# Fitting a nanobody to a sulfurtransferase

A binder at this site has to cover greasy side chains while accommodating the charges beside them. The target, a sulfurtransferase from a Rhodospirillaceae bacterium, offers a loop rich in leucine and phenylalanine, a helix bearing methionine and arginine, and a cluster of acids. Every structure and binding effect described here is a computed prediction, not a measurement.

Target: MKSIAPAAALKLITAKTAMMIDVREADEYDYENIPGSLLQSLSFFDAELFPDLKDKTLIIMCKAGMRSAAVIKQLEEVGYSDIYNLEGGIVAWEEAKFETEGKKYEALDYQI

Starting nanobody: EVQLVESGGGLVQAGGSLRLSCVASGILVSRSPLAWYRQPPGNERDWVATINLVKTSYADSVKGRFTVSRDNAKNTLYLQMNSLEPEDTATYYCWDFRNEIWGQGTLVTVSS

The predicted pose of the binder on its target:
């Protein structure tokens, strides 16, 4: 299973050469997510119903890497090969001080 | 507090069958993405199977021999293991993806 560090992932997402897929739950995504990521929660994930994105570079992420690894295993079984696990998930992304968005920041708007 | 308690491990001869149980508290098994993992002696923890709200997925090494099921009334996840081989010898763990909780594990020993 291939992995990608947050800094390298940020370069690919910013250049629009990769798509980020968030496999956490909707309430986690709504609270805080990586801008531009698409929600495909593990709870309802089925690789046979997943859009055909085999021509894309995919970065799969969750909180810390375990849910994303489970999704990647299913996608590899149906022929995905240009697919990466985000090392350390959104936790590592935040530790690197990279941008996130969501309901987390709504209260902060009143302080500015 | 979320807890997972595995049971049903033991010694079984090759070709035999065994059913493992994972009793949950603090979550509903019916609404949670869960997995079975195993740790062979002296090795890392390996993925065995995942069950989410729509499907069950299996590692190639266990397909056709192992089956995951739920008993929602008992809030219990099962792993039915048939046609056991010595290579299936491991400590078996259940895993809650959402809360990132392991059970204590149950040892399965398959003798030749």
């Amino acid at each position: 299973m291939k992995s990608i560090a947050p800094a390298a992932a940020l370069k690919l997402i910013t250049a629009k050469t990769a798509m980020m897929i968030d496999v956490r739950e909707a309430d986690e995504y709504d609270y805080e997510n990586i801008p531009g990521s698409l929600l495909q929660s593990l709870s309802f994930f089925d690789a046979e119903l997943f859009p055909d994105l085999k021509d894309k570079t995919l970065i799969i992420m969750c909180k810390a890497g375990m849910r994303s690894a489970a999704v990647i295993k299913q996608l590899e079984e149906v022929g995905y090969s240009d697919i990466y696990n985000l090392e350390g998930g959104i936790v590592a992304w935040e530790e690197a001080k990279f941008e996130t968005e969501g309901k987390k920041y709504e209260a902060l708007d009143y302080q500015i | 507090e979320v807890q997972l308690v595995e049971s049903g491990g033991g010694l079984v001869q090759a070709g035999g069958s065994l059913r493992l149980s994972c009793v949950a508290s603090g979550i509903l098994v019916s609404r949670s993405p869960l997995a079975w993992y195993r740790q062979p002696p002296g090795n890392e923890r390996d993925w065995v199977a995942t069950i989410n709200l729509v499907k069950t997925s299996y590692a190639d090494s266990v397909k056709g021999r192992f089956t995951v099921s739920r008993d929602n009334a008992k809030n219990t996840l099962y792993l039915q293991m048939n046609s056991l081989e010595p290579e299936d010898t491991a400590t078996y763990y259940c895993w809650d993806f959402r809360n990132e909780i392991w059970g204590q594990g149950t040892l399965v020993t398959v003798s030749s």

Numbering runs sequentially along each chain, without an antibody scheme. Each mutant is built on, and compared with, the best design so far, called the working design.

## The target loop and the neighboring helix

P33N replaces a CDR1 proline that rests against the target's L42. After this mutation, the binder is predicted to bind about as before, and the proline stays. The asparagine keeps L42 and hydrogen-bonds to the target's E25 and S43, while the binder's R98 loses E25. The new bonds may only repay the cost of taking polar groups out of water.

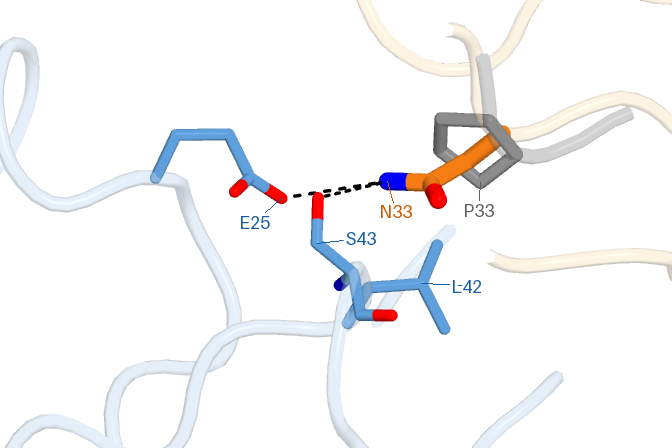
P33N beside the target's E25, L42 and S43, with the old side chain gray, the new one orange and target residues blue. Each close-up shows one of several predicted models, with close polar atoms joined by dashes; a bond that most other predictions lack is treated as absent in the text.

P33A/S57T/Y58R/F97I changes that proline, a serine touching the target's Q74, a tyrosine grazing its E77, and a CDR3 phenylalanine spanning its L42, M66, R67 and A70. Adding these mutations is expected to make binding weaker. A33 trades L42 for S43, I97 reaches only L42 and R67, and the binder's framework loses contacts with M66 and E77. Thinner hydrophobic coverage is a plausible cause, though no mutation is isolated.

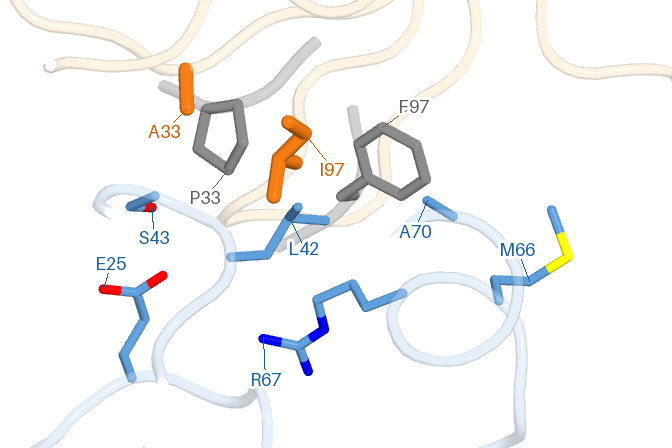
F97I and P33A with the target's L42, S43, M66, R67 and A70.

L28D/R31T/V54I alters two CDR1 residues with no lasting target contact and a CDR2 valine lying against the target's F44. With these installed, the nanobody is predicted to be an inferior binder. I54 still meets F44, but contacts with the target's M66, K73 and E77 slip elsewhere. The effect may be indirect, through a shift in the binder's seating.

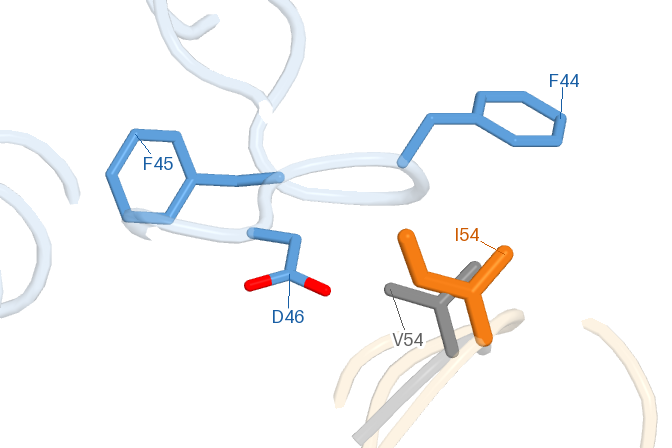
V54I next to the target's F44, F45 and D46.

S57V/Y58N/F97R/R98H changes the residues facing the target's Q74 and E77, the spanning phenylalanine, and an arginine that forms salt bridges with the target's D27 and E28. Provided these are present, the binder's hold is expected to loosen sharply. No reliable binding arrangement emerges, so new contacts cannot be read. Placing an arginine near the target's R67 while removing the acids' partner could be responsible.

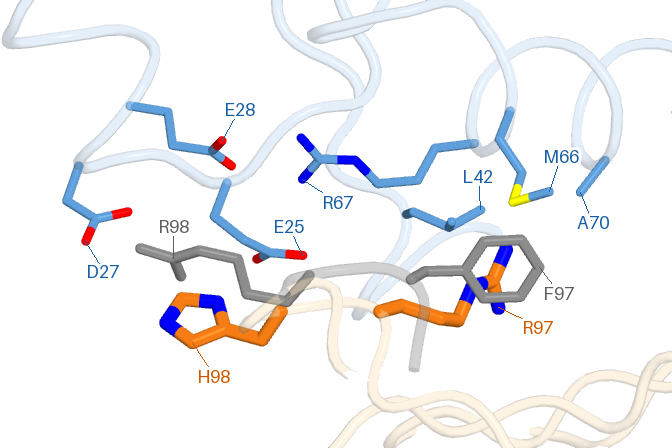
F97R and R98H with the target's D27, E28, L42, M66 and R67.

L28D/W95F/F97Y combines the noncontacting CDR1 position with two CDR3 aromatics: W95, on the target's M66, and the spanning F97. Upon these mutations, the complex is predicted to form more readily, and all three enter the working design. F95 keeps M66, while Y97 covers L42, R67 and A70 and also reaches M66 in later models. The rings may fit better around the helix, but this mutant cannot divide the credit.

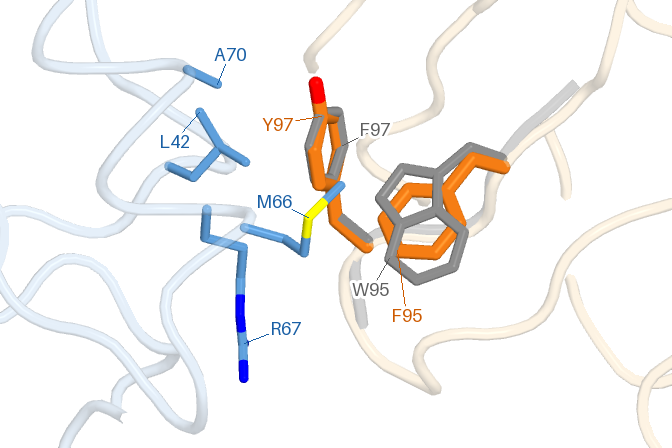
F97Y and W95F against the target's L42, M66, R67 and A70.

P33T again replaces the proline on the target's L42. The resulting variant is predicted to bind about as tightly as the working design, which keeps its proline. Threonine preserves the contact, suggesting that this spot tolerates other compact side chains.

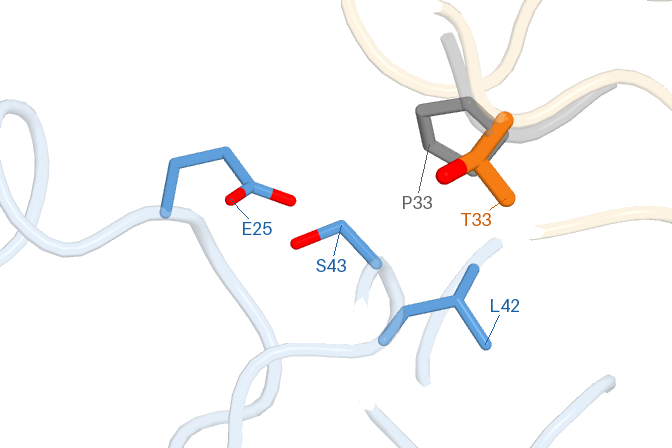
P33T near the target's E25, L42 and S43.

S32T/V54I/Y58F/N99S changes two residues without a persistent target contact, along with the valine on the target's F44 and the tyrosine skimming its E77. After these mutations, the binder is predicted to bind more tightly, and all four are carried forward. The contacts stay the same and do not explain the gain. Isoleucine may cover F44 more fully, but V54I, like L28D, has now appeared in both a favored and a disfavored mutant.

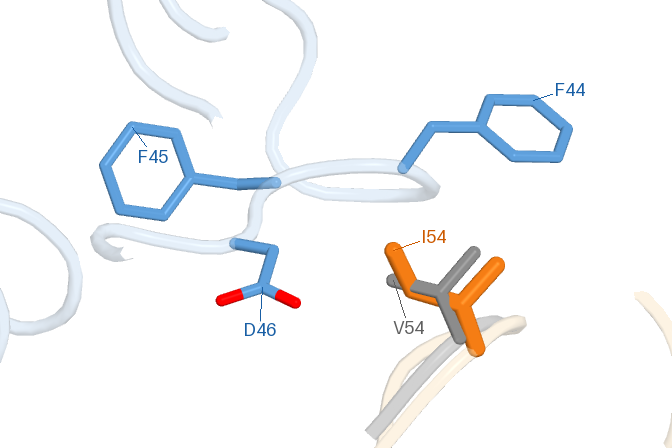
V54I alongside the target's F44, F45 and D46.

## CDR3 at the helix and the acidic cluster

F95W restores tryptophan where phenylalanine meets the target's M66. Adding it is expected to make binding weaker. Tryptophan still touches M66, so its larger ring may simply fit less comfortably. This single reversal supports a contribution from F95 to the earlier predicted gain.

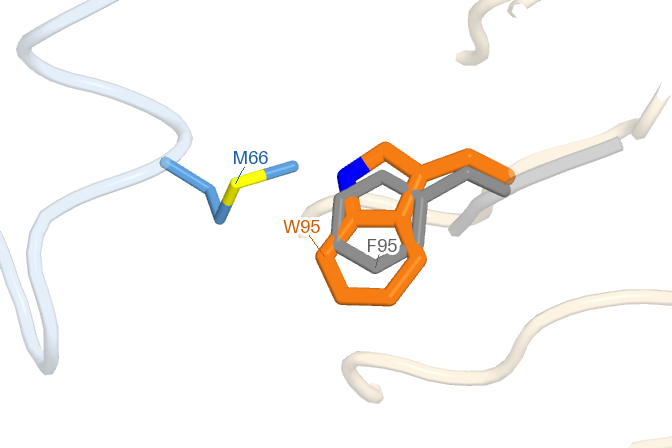
F95W beside the target's M66.

T32S/F58Y/F95W/Y97F reverts a noncontacting threonine, the ring near the target's E77, and both aromatics over its M66. With these installed, the nanobody is predicted to be a far inferior binder. F97 gains a backbone hydrogen bond to the target's R67 but leaves M66, and the binder's R98 loses its salt bridge to E28. The drop exceeds that of F95W alone, implying that the other reversals matter collectively.

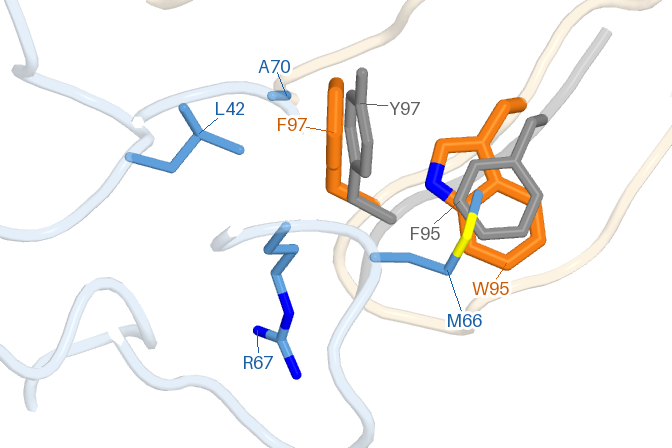
Y97F and F95W with the target's L42, M66, R67 and A70.

F58Y/Y97F/R98Y changes the ring near the target's E77, the tyrosine bridging its loop and helix, and the arginine paired with its D27 and E28. Provided these are present, the binder's hold is expected to loosen greatly. F97 retains the tyrosine's contacts, but Y98 reaches only the target's E25, with a hydrogen bond. The lost salt bridges are a likely cause, although the other mutations may contribute.

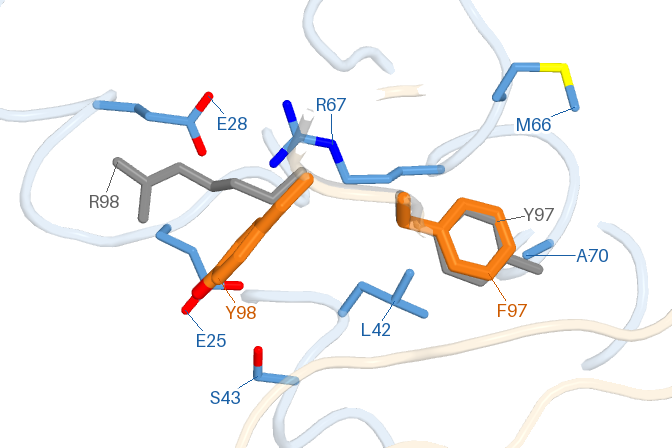
Y97F and R98Y with the target's E25, E28, L42, M66 and R67.

## CDR2 and its neighbors across the loop and helix

K55I replaces a lysine that forms a salt bridge with the target's D46. Upon this mutation, the complex is predicted to form about as readily, so the lysine remains. Isoleucine touches D46 without pairing charges. The bridge apparently adds little, perhaps because water competes for both partners.

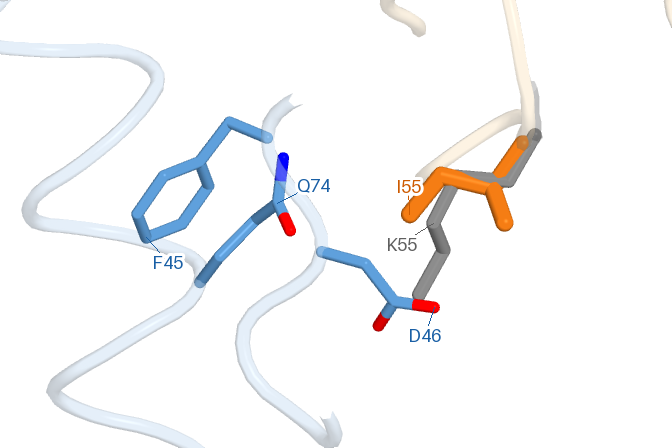
K55I near the target's F45, D46 and Q74.

N52Q/I54V/F95Y/Y97E alters an asparagine hydrogen-bonded to the target backbone at L42 and F45, the isoleucine on F44, and both aromatics over M66. This variant is predicted to bind much less tightly than the working design. Q52 keeps the backbone bonds and adds a bond to the target's Q74, but E97 gives up M66 and A70 and forms no salt bridge with R67. An acid on this largely greasy patch may be costly, though it is only one suspect.

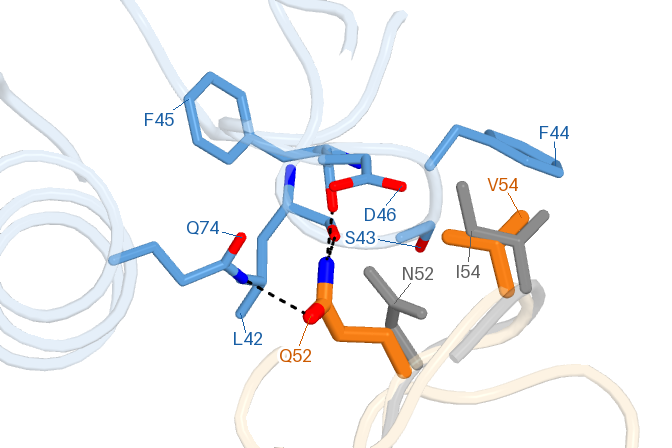
N52Q and I54V with the target's L42, S43, F44, F45 and Q74.

S57F enlarges the serine touching the target's Q74. After this mutation, the binder is predicted to bind more tightly, and F57 joins the working design. Its partner is still Q74, so the probable benefit is broader contact between a flat ring and the glutamine side chain.

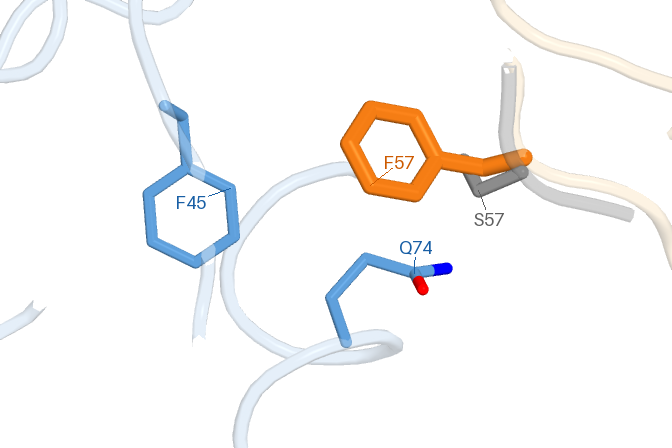
S57F beside the target's F45 and Q74.

T32S/P33I/Y97F changes the noncontacting threonine, the proline now touching the target's L42 and S43, and the bridging tyrosine. Adding these is expected to make binding much weaker. I33 and F97 keep the same partners, and the binder's F57 even gains the target's F45, so the contacts offer no explanation. Y97F recurs in large predicted losses, hinting that the hydroxyl matters, but it is never tested alone.

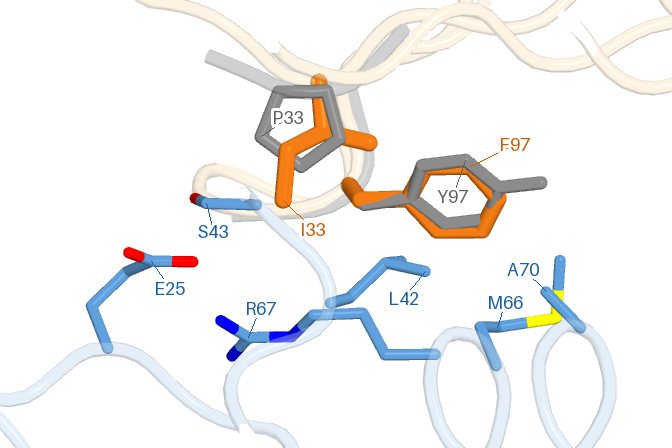
Y97F and P33I with the target's L42, S43, M66, R67 and A70.

L53K/F57M/F95W/Y97W replaces a leucine lying against the target's S43 and F44, the ring on Q74, and both aromatics over M66. With these installed, the nanobody is predicted to be a far inferior binder. K53 keeps the backbone-to-backbone bond with S43, and W97 reaches the target's V71 but leaves M66. The binder's Y37 also loses M66, and its R98 loses the E28 salt bridge. Two bulky tryptophans may push the interface out of register.

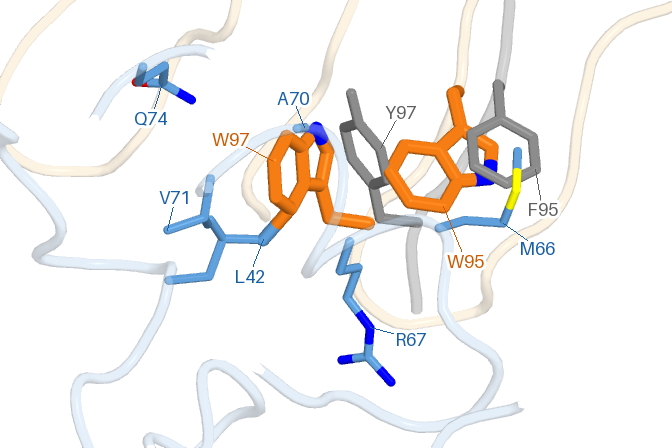
Y97W and F95W against the target's L42, M66, R67, A70 and V71.

N52L replaces the asparagine bonded to the target backbone at L42 and F45. Provided leucine is present, the binder's hold is expected to loosen sharply. Leucine touches both residues but cannot hydrogen-bond through its side chain, probably leaving backbone groups covered and unsatisfied.

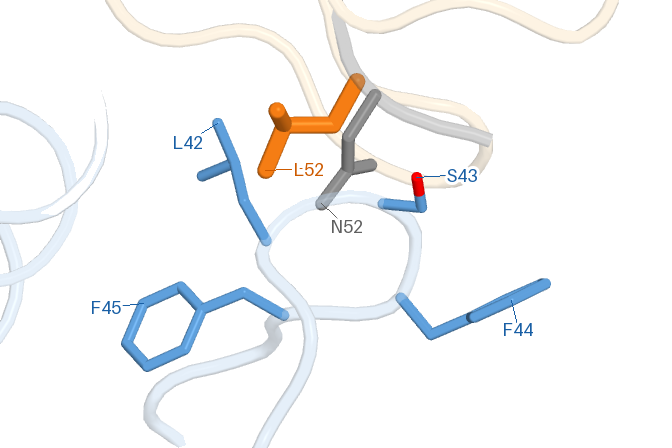
N52L with the target's L42, S43, F44 and F45.

## What this target wants

The best design carries L28D/S32T/V54I/S57F/Y58F/W95F/F97Y/N99S. It is predicted to bind far better than the starting nanobody, with a confidently modelled interface.

Final nanobody: EVQLVESGGGLVQAGGSLRLSCVASGIDVSRTPLAWYRQPPGNERDWVATINLIKTFFADSVKGRFTVSRDNAKNTLYLQMNSLEPEDTATYYCFDYRSEIWGQGTLVTVSS

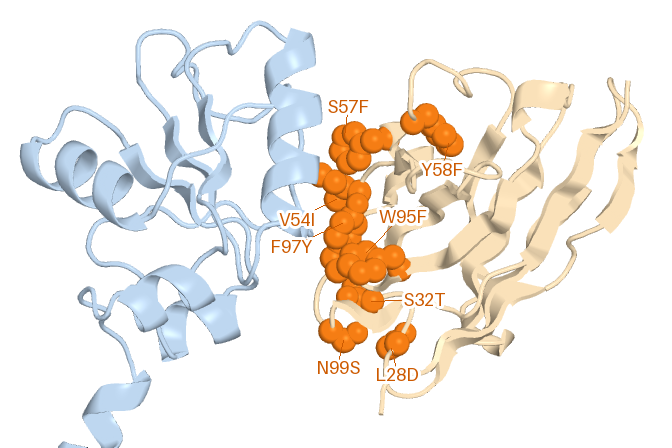
The final complex, with the target pale blue, the binder pale orange and side chains that differ from the start as orange spheres.

The predictions favor a binder that satisfies the target loop's backbone and covers the greasy surface around it. The binder's N52 supplies the hydrogen-bonding side chain, while L53 and I54 lie against the target's F44. Along the helix, phenylalanine is preferred to serine at binder position 57, against Q74, and to tryptophan at 95, where it joins the framework's Y37 and W102 around M66. Each of these choices at 52, 57 and 95 is backed by a single mutation.

Combined mutants give less direct support for tyrosine at binder position 97, spanning loop and helix, and for arginine at 98, facing the target's D27 and E28. There is more latitude at binder position 33, which accepts asparagine or threonine, and at 55, where the salt bridge appears dispensable.

The models argue against leucine at binder position 52 and tryptophan at 95 and, more tentatively, against a charged or smaller side chain at 97 or an uncharged one at 98.